Biochemist: A tyrosine stands out in this site, lying against the second helix of a 65-residue minibinder. It belongs to our target, a DUF7674 domain-containing protein from Pseudooceanicola atlanticus.

The target is: MLTRKTMIAPLLDTHPALDAPWQAFRDEWEHLPPEEYPLYLFMEDLVGECSALLHRGDEAAVQAIFDVLETWLTQGDKYVTDCAIVGFIEDMQNTNLHGSGTRPDQFRRFLGPQGRIFWRKVDRFWSHGEIITDDRR

The starting binder is: DEEIEEIVDEIMDKLKEELGVDYEENRDLYQLFRRSIREQLKSDGEVDFDEAFNSFKARFDFVEQ

The two are predicted to dock like this:
Amino acid sequence: MLTRKTMIAPLLDTHPALDAPWQAFRDEWEHLPPEEYPLYLFMEDLVGECSALLHRGDEAAVQAIFDVLETWLTQGDKYVTDCAIVGFIEDMQNTNLHGSGTRPDQFRRFLGPQGRIFWRKVDRFWSHGEIITDDRR
Amino acid sequence: DEEIEEIVDEIMDKLKEELGVDYEENRDLYQLFRRSIREQLKSDGEVDFDEAFNSFKARFDFVEQ
């Protein structure tokens, strides 16, 4: 079971490009205990890194990151799954966060089974105002 | 920019009032919304309050389920 304390480590293992953004994030929030870091904010930074990776053509790195997303959704506790859905997936659908000019639809092919379910739910919220739910709860 | 932060503070205060929720229990989400509002002000010079409120409420309602 992944927790708030343990969810980032497997993400950092996907690609060394994430090390500098993570260090910058920790430096920004060093006044808090690590278990209190606002990881929702890091999800915005992660979207920017995914945009840069895809822009450079590193689809393998993007796939590895999205495999971690699927692990968050299948093996995470409530905080981790909330952060994955209304943090990362919601942020990925915000075109303003694609700092290297990518589009949200370019990332759909990297989603696993749970990622596709929640991607659709978030998309329907934006397009039709439908409430986002986790039917597993 | 101190002027931008004052506008952000006003918008966040209105969002907190309309949601009627204890933001201390949801500080992560409020920090996320605060950054989002700030970036929208920097980018567009204004914030669509109804869109911000709907996004806020959707995330919050999901977390509270």

Structural biologist: That is Y40. Every structure and outcome here is a computed prediction, untested by experiment. Binder helix 2 covers target Y40 and L41, while helix 3 lies across target V86, E90 and F125.

Biochemist: How would binding shift if the binder took on L29I+Q65P?

Structural biologist: It would likely weaken. Binder L29 rests on target Y40, and binder Q65 hydrogen-bonds to the backbone of target I132. The variant has no reliable placement. Proline cannot donate that bond, but either change could be responsible.

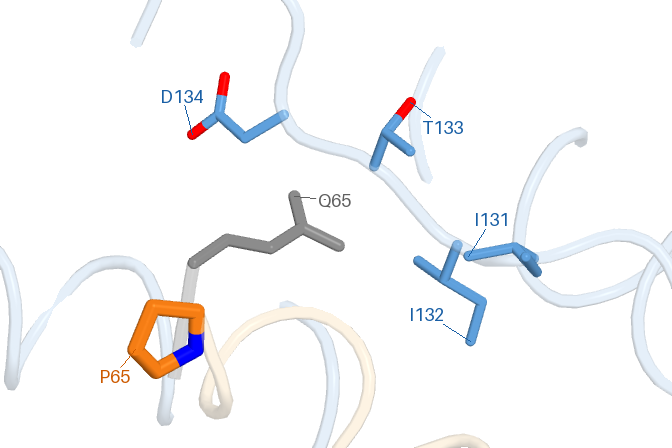
Q65P overlaid on the earlier pose near target I132 and T133, with the old side chain gray, the new one orange and target residues blue. The close-ups each come from a single predicted structure, whose polar contacts are dashed; some don't hold up in repeat predictions, and the text doesn't count them.

Biochemist: Does D28L+F62V disrupt or promote association?

Structural biologist: It is predicted to disrupt it, leaving the pose uncertain. Binder D28 forms a salt bridge with target R4 and a hydrogen bond with Y79, both impossible for leucine's side chain. Valine probably also fills less of the space against target I85, V86 and I132.

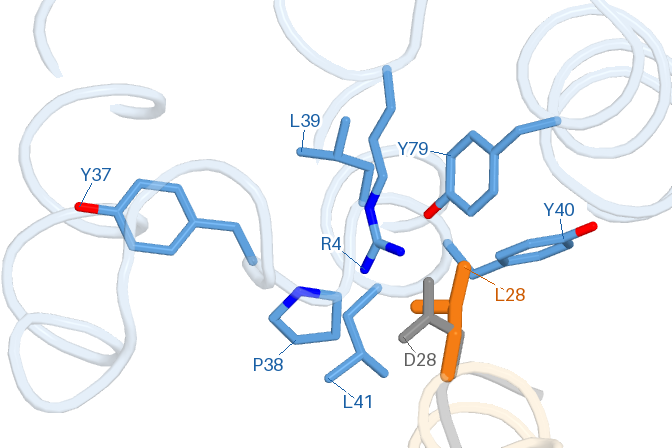
D28L overlaid on the earlier pose near target R4, Y40 and Y79.

Biochemist: What happens to affinity with I7E+Q31E?

Structural biologist: Predicted affinity rises sharply, and this becomes the working design. Position 7 makes no lasting contact, and E31 touches target W29 and L41 as glutamine does. Nearby, binder D28 gains hydrogen bonds to the backbone of target L39 and Y40, and binder R27 meets target L32. Helix 2 may be better seated, though neither change can be credited alone.

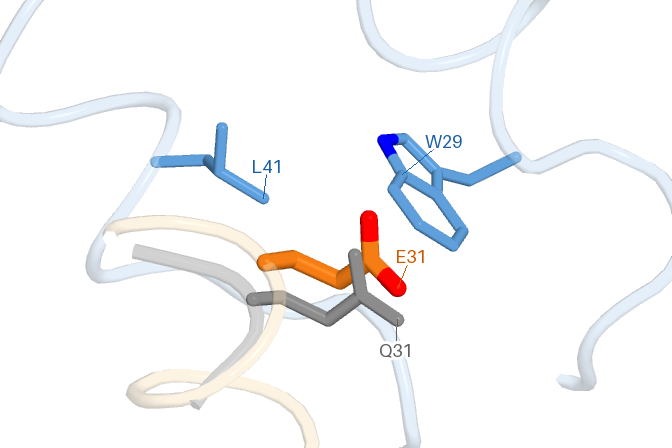
Q31E beside target W29 and L41.

Biochemist: Is S55A+R59I stronger or weaker than the working design?

Structural biologist: Weaker, by prediction. Both new side chains touch target W126, but binder R59's salt bridges to target E90 and D91 disappear. The added nonpolar contact apparently fails to repay the lost charge pairing.

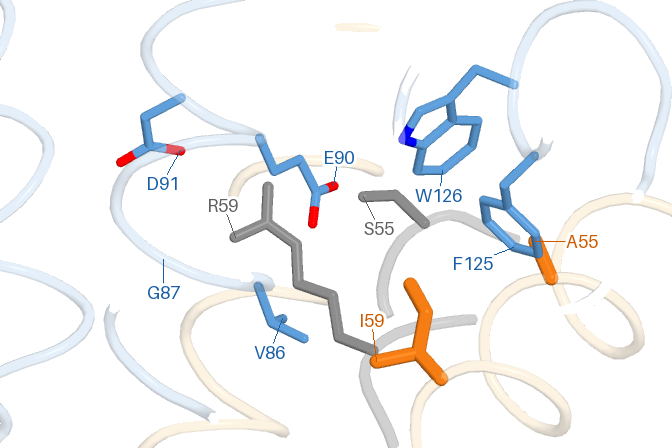
S55A+R59I near target E90, D91 and W126.

Biochemist: Which better describes S43V+A58K, a stronger binder or a weaker one?

Structural biologist: A weaker one, as modelled. Position 43 stays off the target, and lysine keeps alanine's contact with target F125. Binder R59 slips off target V86, but the contacts explain little else.

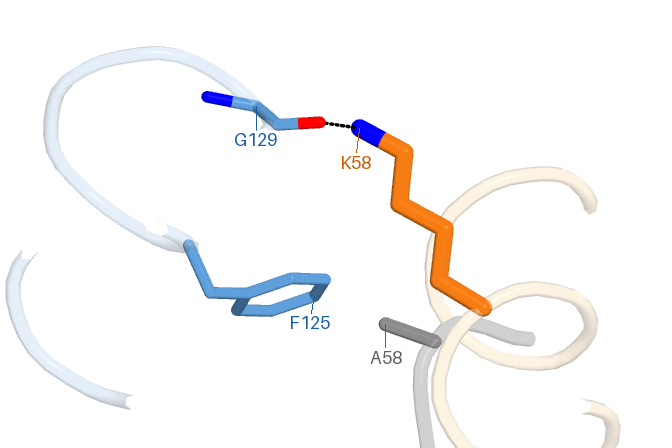
A58K beside target F125 and G129.

Biochemist: Is E39I+S43V worth pursuing for binding?

Structural biologist: No, it is expected to bind far worse, with no dependable pose. Neither original residue holds the target steadily. Isoleucine and valine branch close to the backbone and might unsettle helix 2, but that is conjecture.

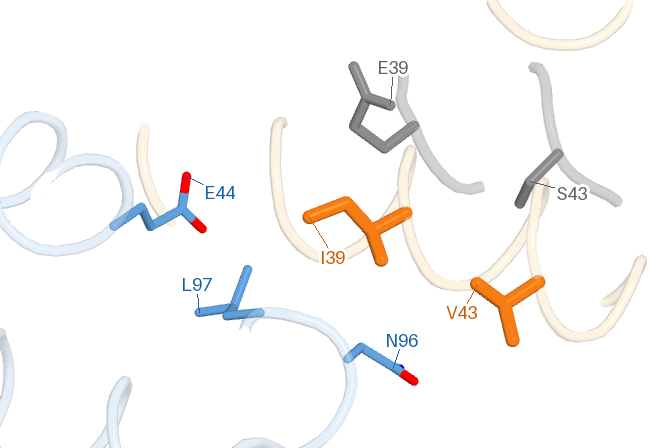
E39I+S43V near target E44, N96 and L97.

Biochemist: How would binding shift with R27W+E31L?

Structural biologist: It would probably weaken. Binder R27 touches target L32 and pairs with E36, whereas tryptophan finds no stable partner. Leucine keeps target W29 and trades L41 for P38, while binder D28 loses its bond to the target Y40 backbone. Losing those polar links plausibly hurts.

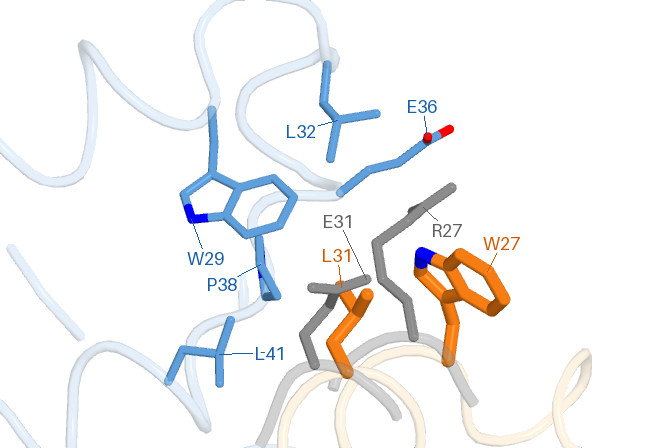
R27W+E31L near target W29, L32, E36 and P38.

Biochemist: Does S36D+D44E disrupt or promote association?

Structural biologist: It promotes it in the prediction, so both changes carry forward. Neither position contacts the target consistently, before or after. Binder R27 gains contact with target P38, so the benefit may be indirect.

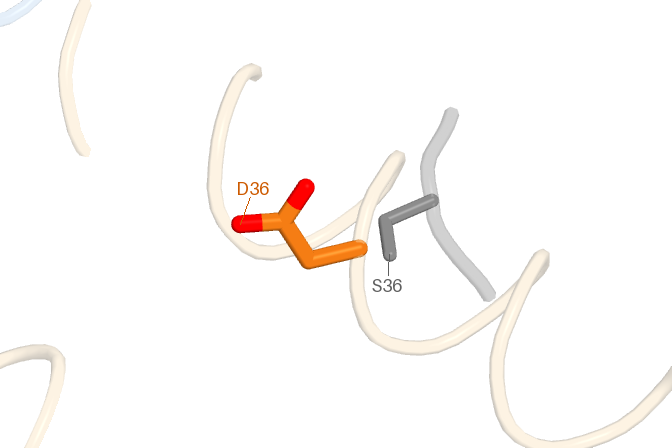
S36D, with no target residue close enough to draw.

Biochemist: What happens to affinity with E31L+L32F?

Structural biologist: Computed affinity falls steeply. Binder L32 sits against target Y40 and L41; phenylalanine keeps Y40 but leaves L41 for V86 and D91. Binder L31 adds target P38 and L41, yet binder R27 loses target E36 and P38. The new side chains may push the helix out of position.

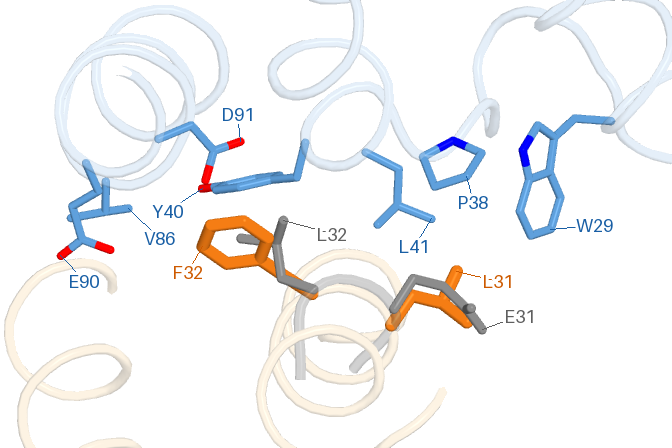
E31L+L32F among target W29, Y40, L41 and V86.

Biochemist: Is R35H+F62Q stronger or weaker than the working design?

Structural biologist: Much weaker, by prediction, and it cannot be placed reliably. Binder R35 bridges target E44 and D91, a poor job for the shorter, mostly neutral histidine. Glutamine puts a polar group where F62 covers target I85, V86 and I132. Either loss could matter.

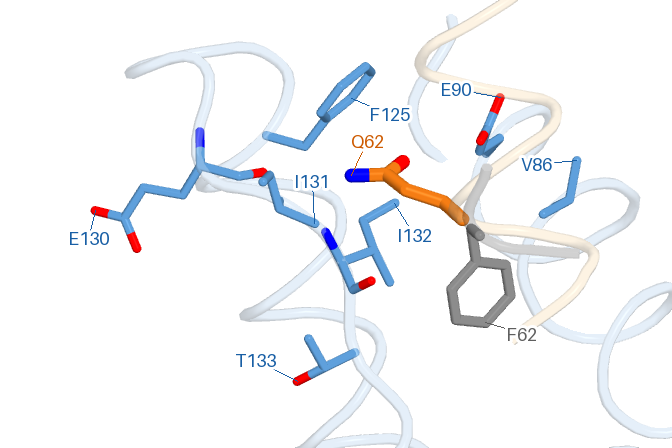
F62Q overlaid on the earlier pose near target V86, I132 and T133.

Biochemist: Which describes R27H+E31Q, a stronger binder or a weaker one?

Structural biologist: A far weaker one, as modelled. Histidine loses arginine's hold on target L32, E36 and P38, and residue 31 moves from target W29 to L41. Binder L32 also leaves target Y40 and L41, suggesting wider loosening of helix 2.

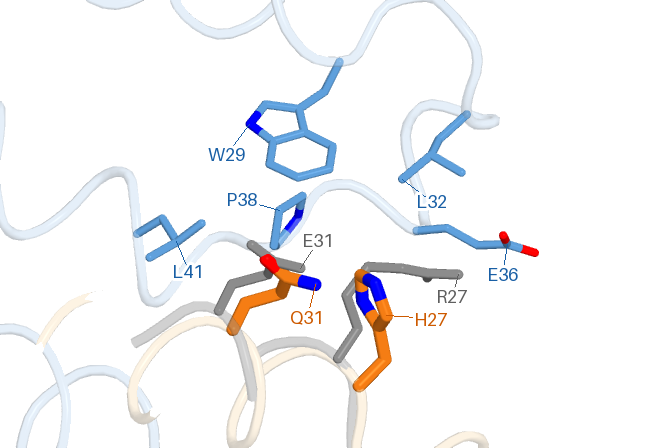
R27H+E31Q near target W29, E36, P38 and L41.

Biochemist: Is R35E+E39G worth pursuing?

Structural biologist: No, predicted binding is much worse and the pose is unresolved. Glutamate at 35 would face target E44 and D91, probably turning attraction into repulsion. Binder E39 has no steady contact to lose, but glycine may destabilize the helix.

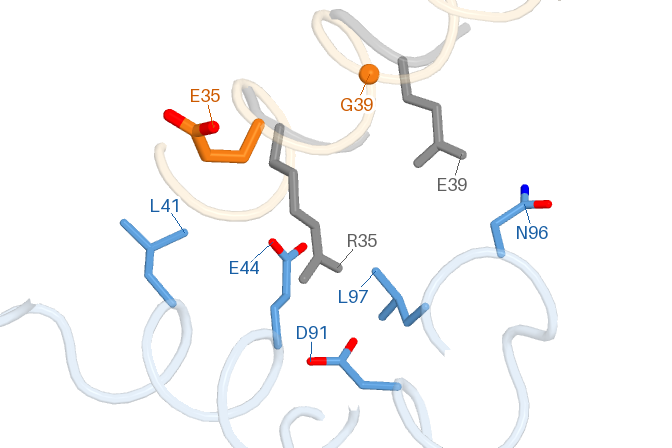
R35E+E39G near target L41, E44 and D91.

Biochemist: How would binding shift with R27K+E39Q?

Structural biologist: It would likely weaken greatly. Lysine keeps the charge but not the contacts with target L32, E36 and P38, and Q39 only grazes target E44 and L97. Binder D28 also loses its bonds to the target backbone. Arginine's reach and broad hydrogen-bonding tip may matter beyond charge.

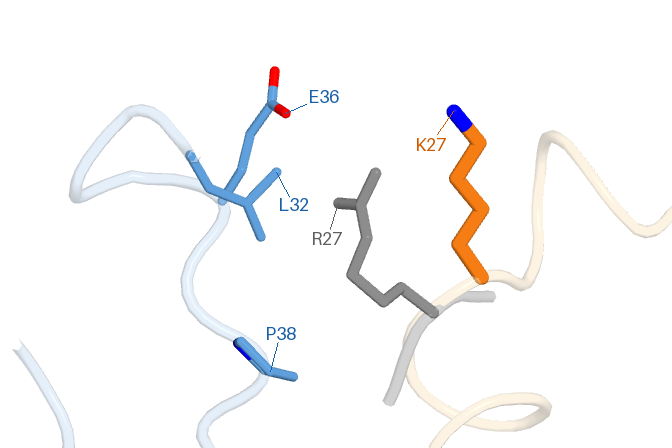
R27K beside target L32, E36 and P38.

Biochemist: Does A58G+R59I disrupt or promote association?

Structural biologist: It is expected to disrupt it. Glycine scarcely reaches target F125, where alanine rests. Isoleucine touches target V86 and F125 but gives up the salt bridge to E90. That acid now lies near binder D36, a likely repulsion, and binder R27 loses contacts too.

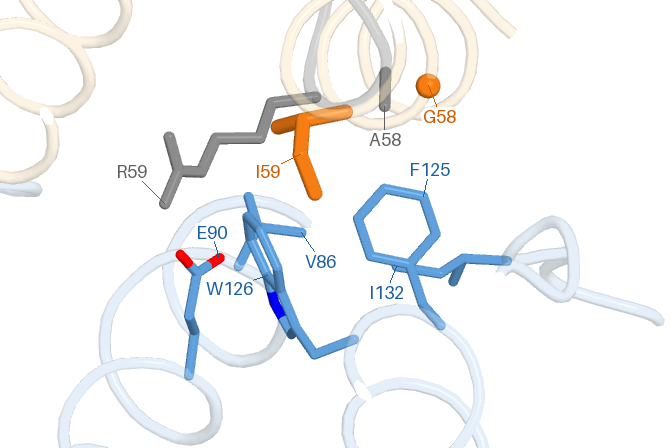
A58G+R59I near target V86, E90 and F125.

Biochemist: What happens to affinity with K16A+R59I?

Structural biologist: Modelled affinity drops a long way. Position 16 has no regular target partner either way. Isoleucine keeps target V86 but again leaves E90 close to binder D36 without arginine's countercharge, while binder L32 loses target Y40 and L41.

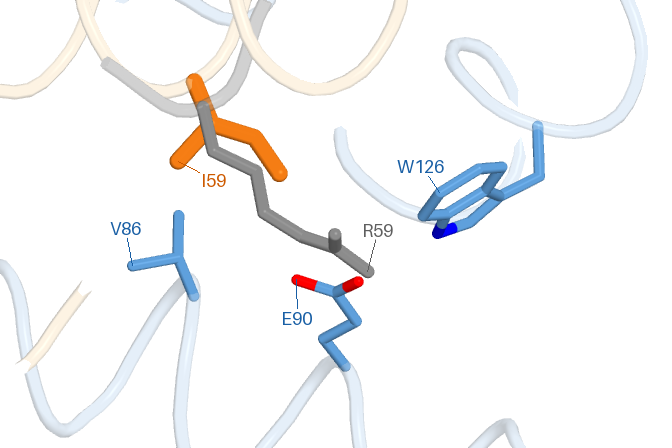
R59I beside target V86, E90 and W126.

Biochemist: Is R27F+E39Q stronger or weaker than the working design?

Structural biologist: Far weaker, in the prediction. Phenylalanine lies against target W29 and P38 but cannot pair with E36, and Q39 merely brushes the surface. Binder E31 loses target W29, and binder D28 its bond to target Y40. Aromatic packing seems a poor substitute for arginine here.

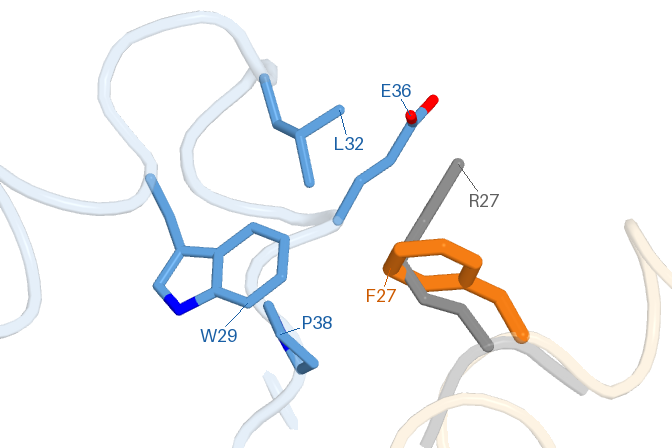
R27F among target W29, L32, E36 and P38.

Biochemist: Which describes E51K+S55A, a stronger binder or a weaker one?

Structural biologist: A stronger one, as computed, and it becomes the working design. Position 51 remains without steady contact, while alanine settles against target W126, which serine does not hold. This time that nonpolar contact comes with binder R59 intact. It may explain the gain, though E51K could contribute.

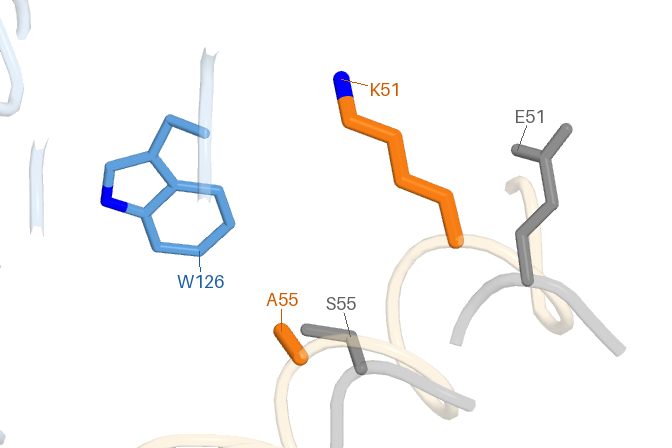
E51K+S55A with target W126.

Biochemist: Is S43V+R59I worth pursuing?

Structural biologist: No, it is predicted to bind far worse. Valine stays off the target, and isoleucine trades target E90 for F125. Binder D36 again approaches that acid, probably unfavorably, while binder D28 and L32 lose interactions with target Y40.

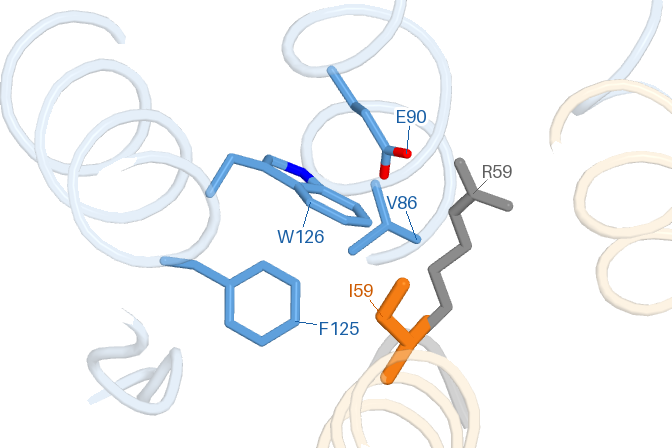
R59I near target V86, E90 and F125.

Biochemist: How would binding shift with N54E+R59I?

Structural biologist: It would probably weaken severely. Position 54 makes no lasting contact in either form. Isoleucine reaches target V86, F125 and W126, but the E90 salt bridge gives way to a like-charge approach by binder D36. Extra hydrophobic contact again seems insufficient.

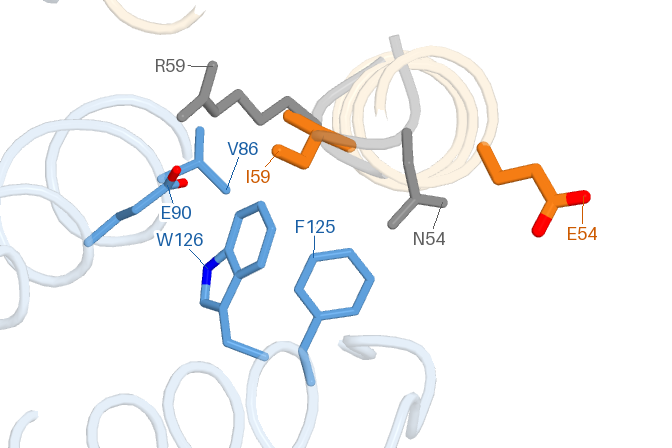
N54E+R59I near target V86, E90, F125 and W126.

Biochemist: Which design is best overall?

Structural biologist: The one carrying I7E+Q31E+S36D+D44E+E51K+S55A. It is predicted to bind far better than the start, with a confidently modelled interface.

Its sequence is: DEEIEEEVDEIMDKLKEELGVDYEENRDLYELFRRDIREQLKSEGEVDFDKAFNAFKARFDFVEQ

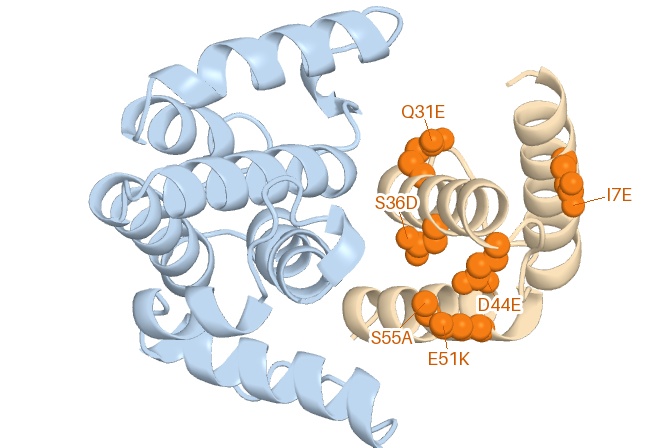
The final complex, with the target pale blue, the binder pale orange and side chains that differ from the start as orange spheres.

Biochemist: So what does this target want from a binder?

Structural biologist: The predictions favor arginines facing its acids: binder R27 at target E36, R35 at target E44 and D91, and R59 at target E90. They also favor aspartate at binder 28, linking target R4, Y79 and the backbone of L39 and Y40.

Around those, the favored packing puts binder leucines 29 and 32 on target Y40, glutamate 31 on target W29, alanines 55 and 58 on target W126 and F125, and phenylalanine 62 over target I85, V86 and I132.

The changes come in pairs, so individual preferences remain inferences. Still, the predictions argue against replacing those arginines, even with lysine at 27, enlarging 32, shrinking 62, or putting glycine or beta-branched residues around 39 and 43. They favor added nonpolar contact where the salt bridges survive.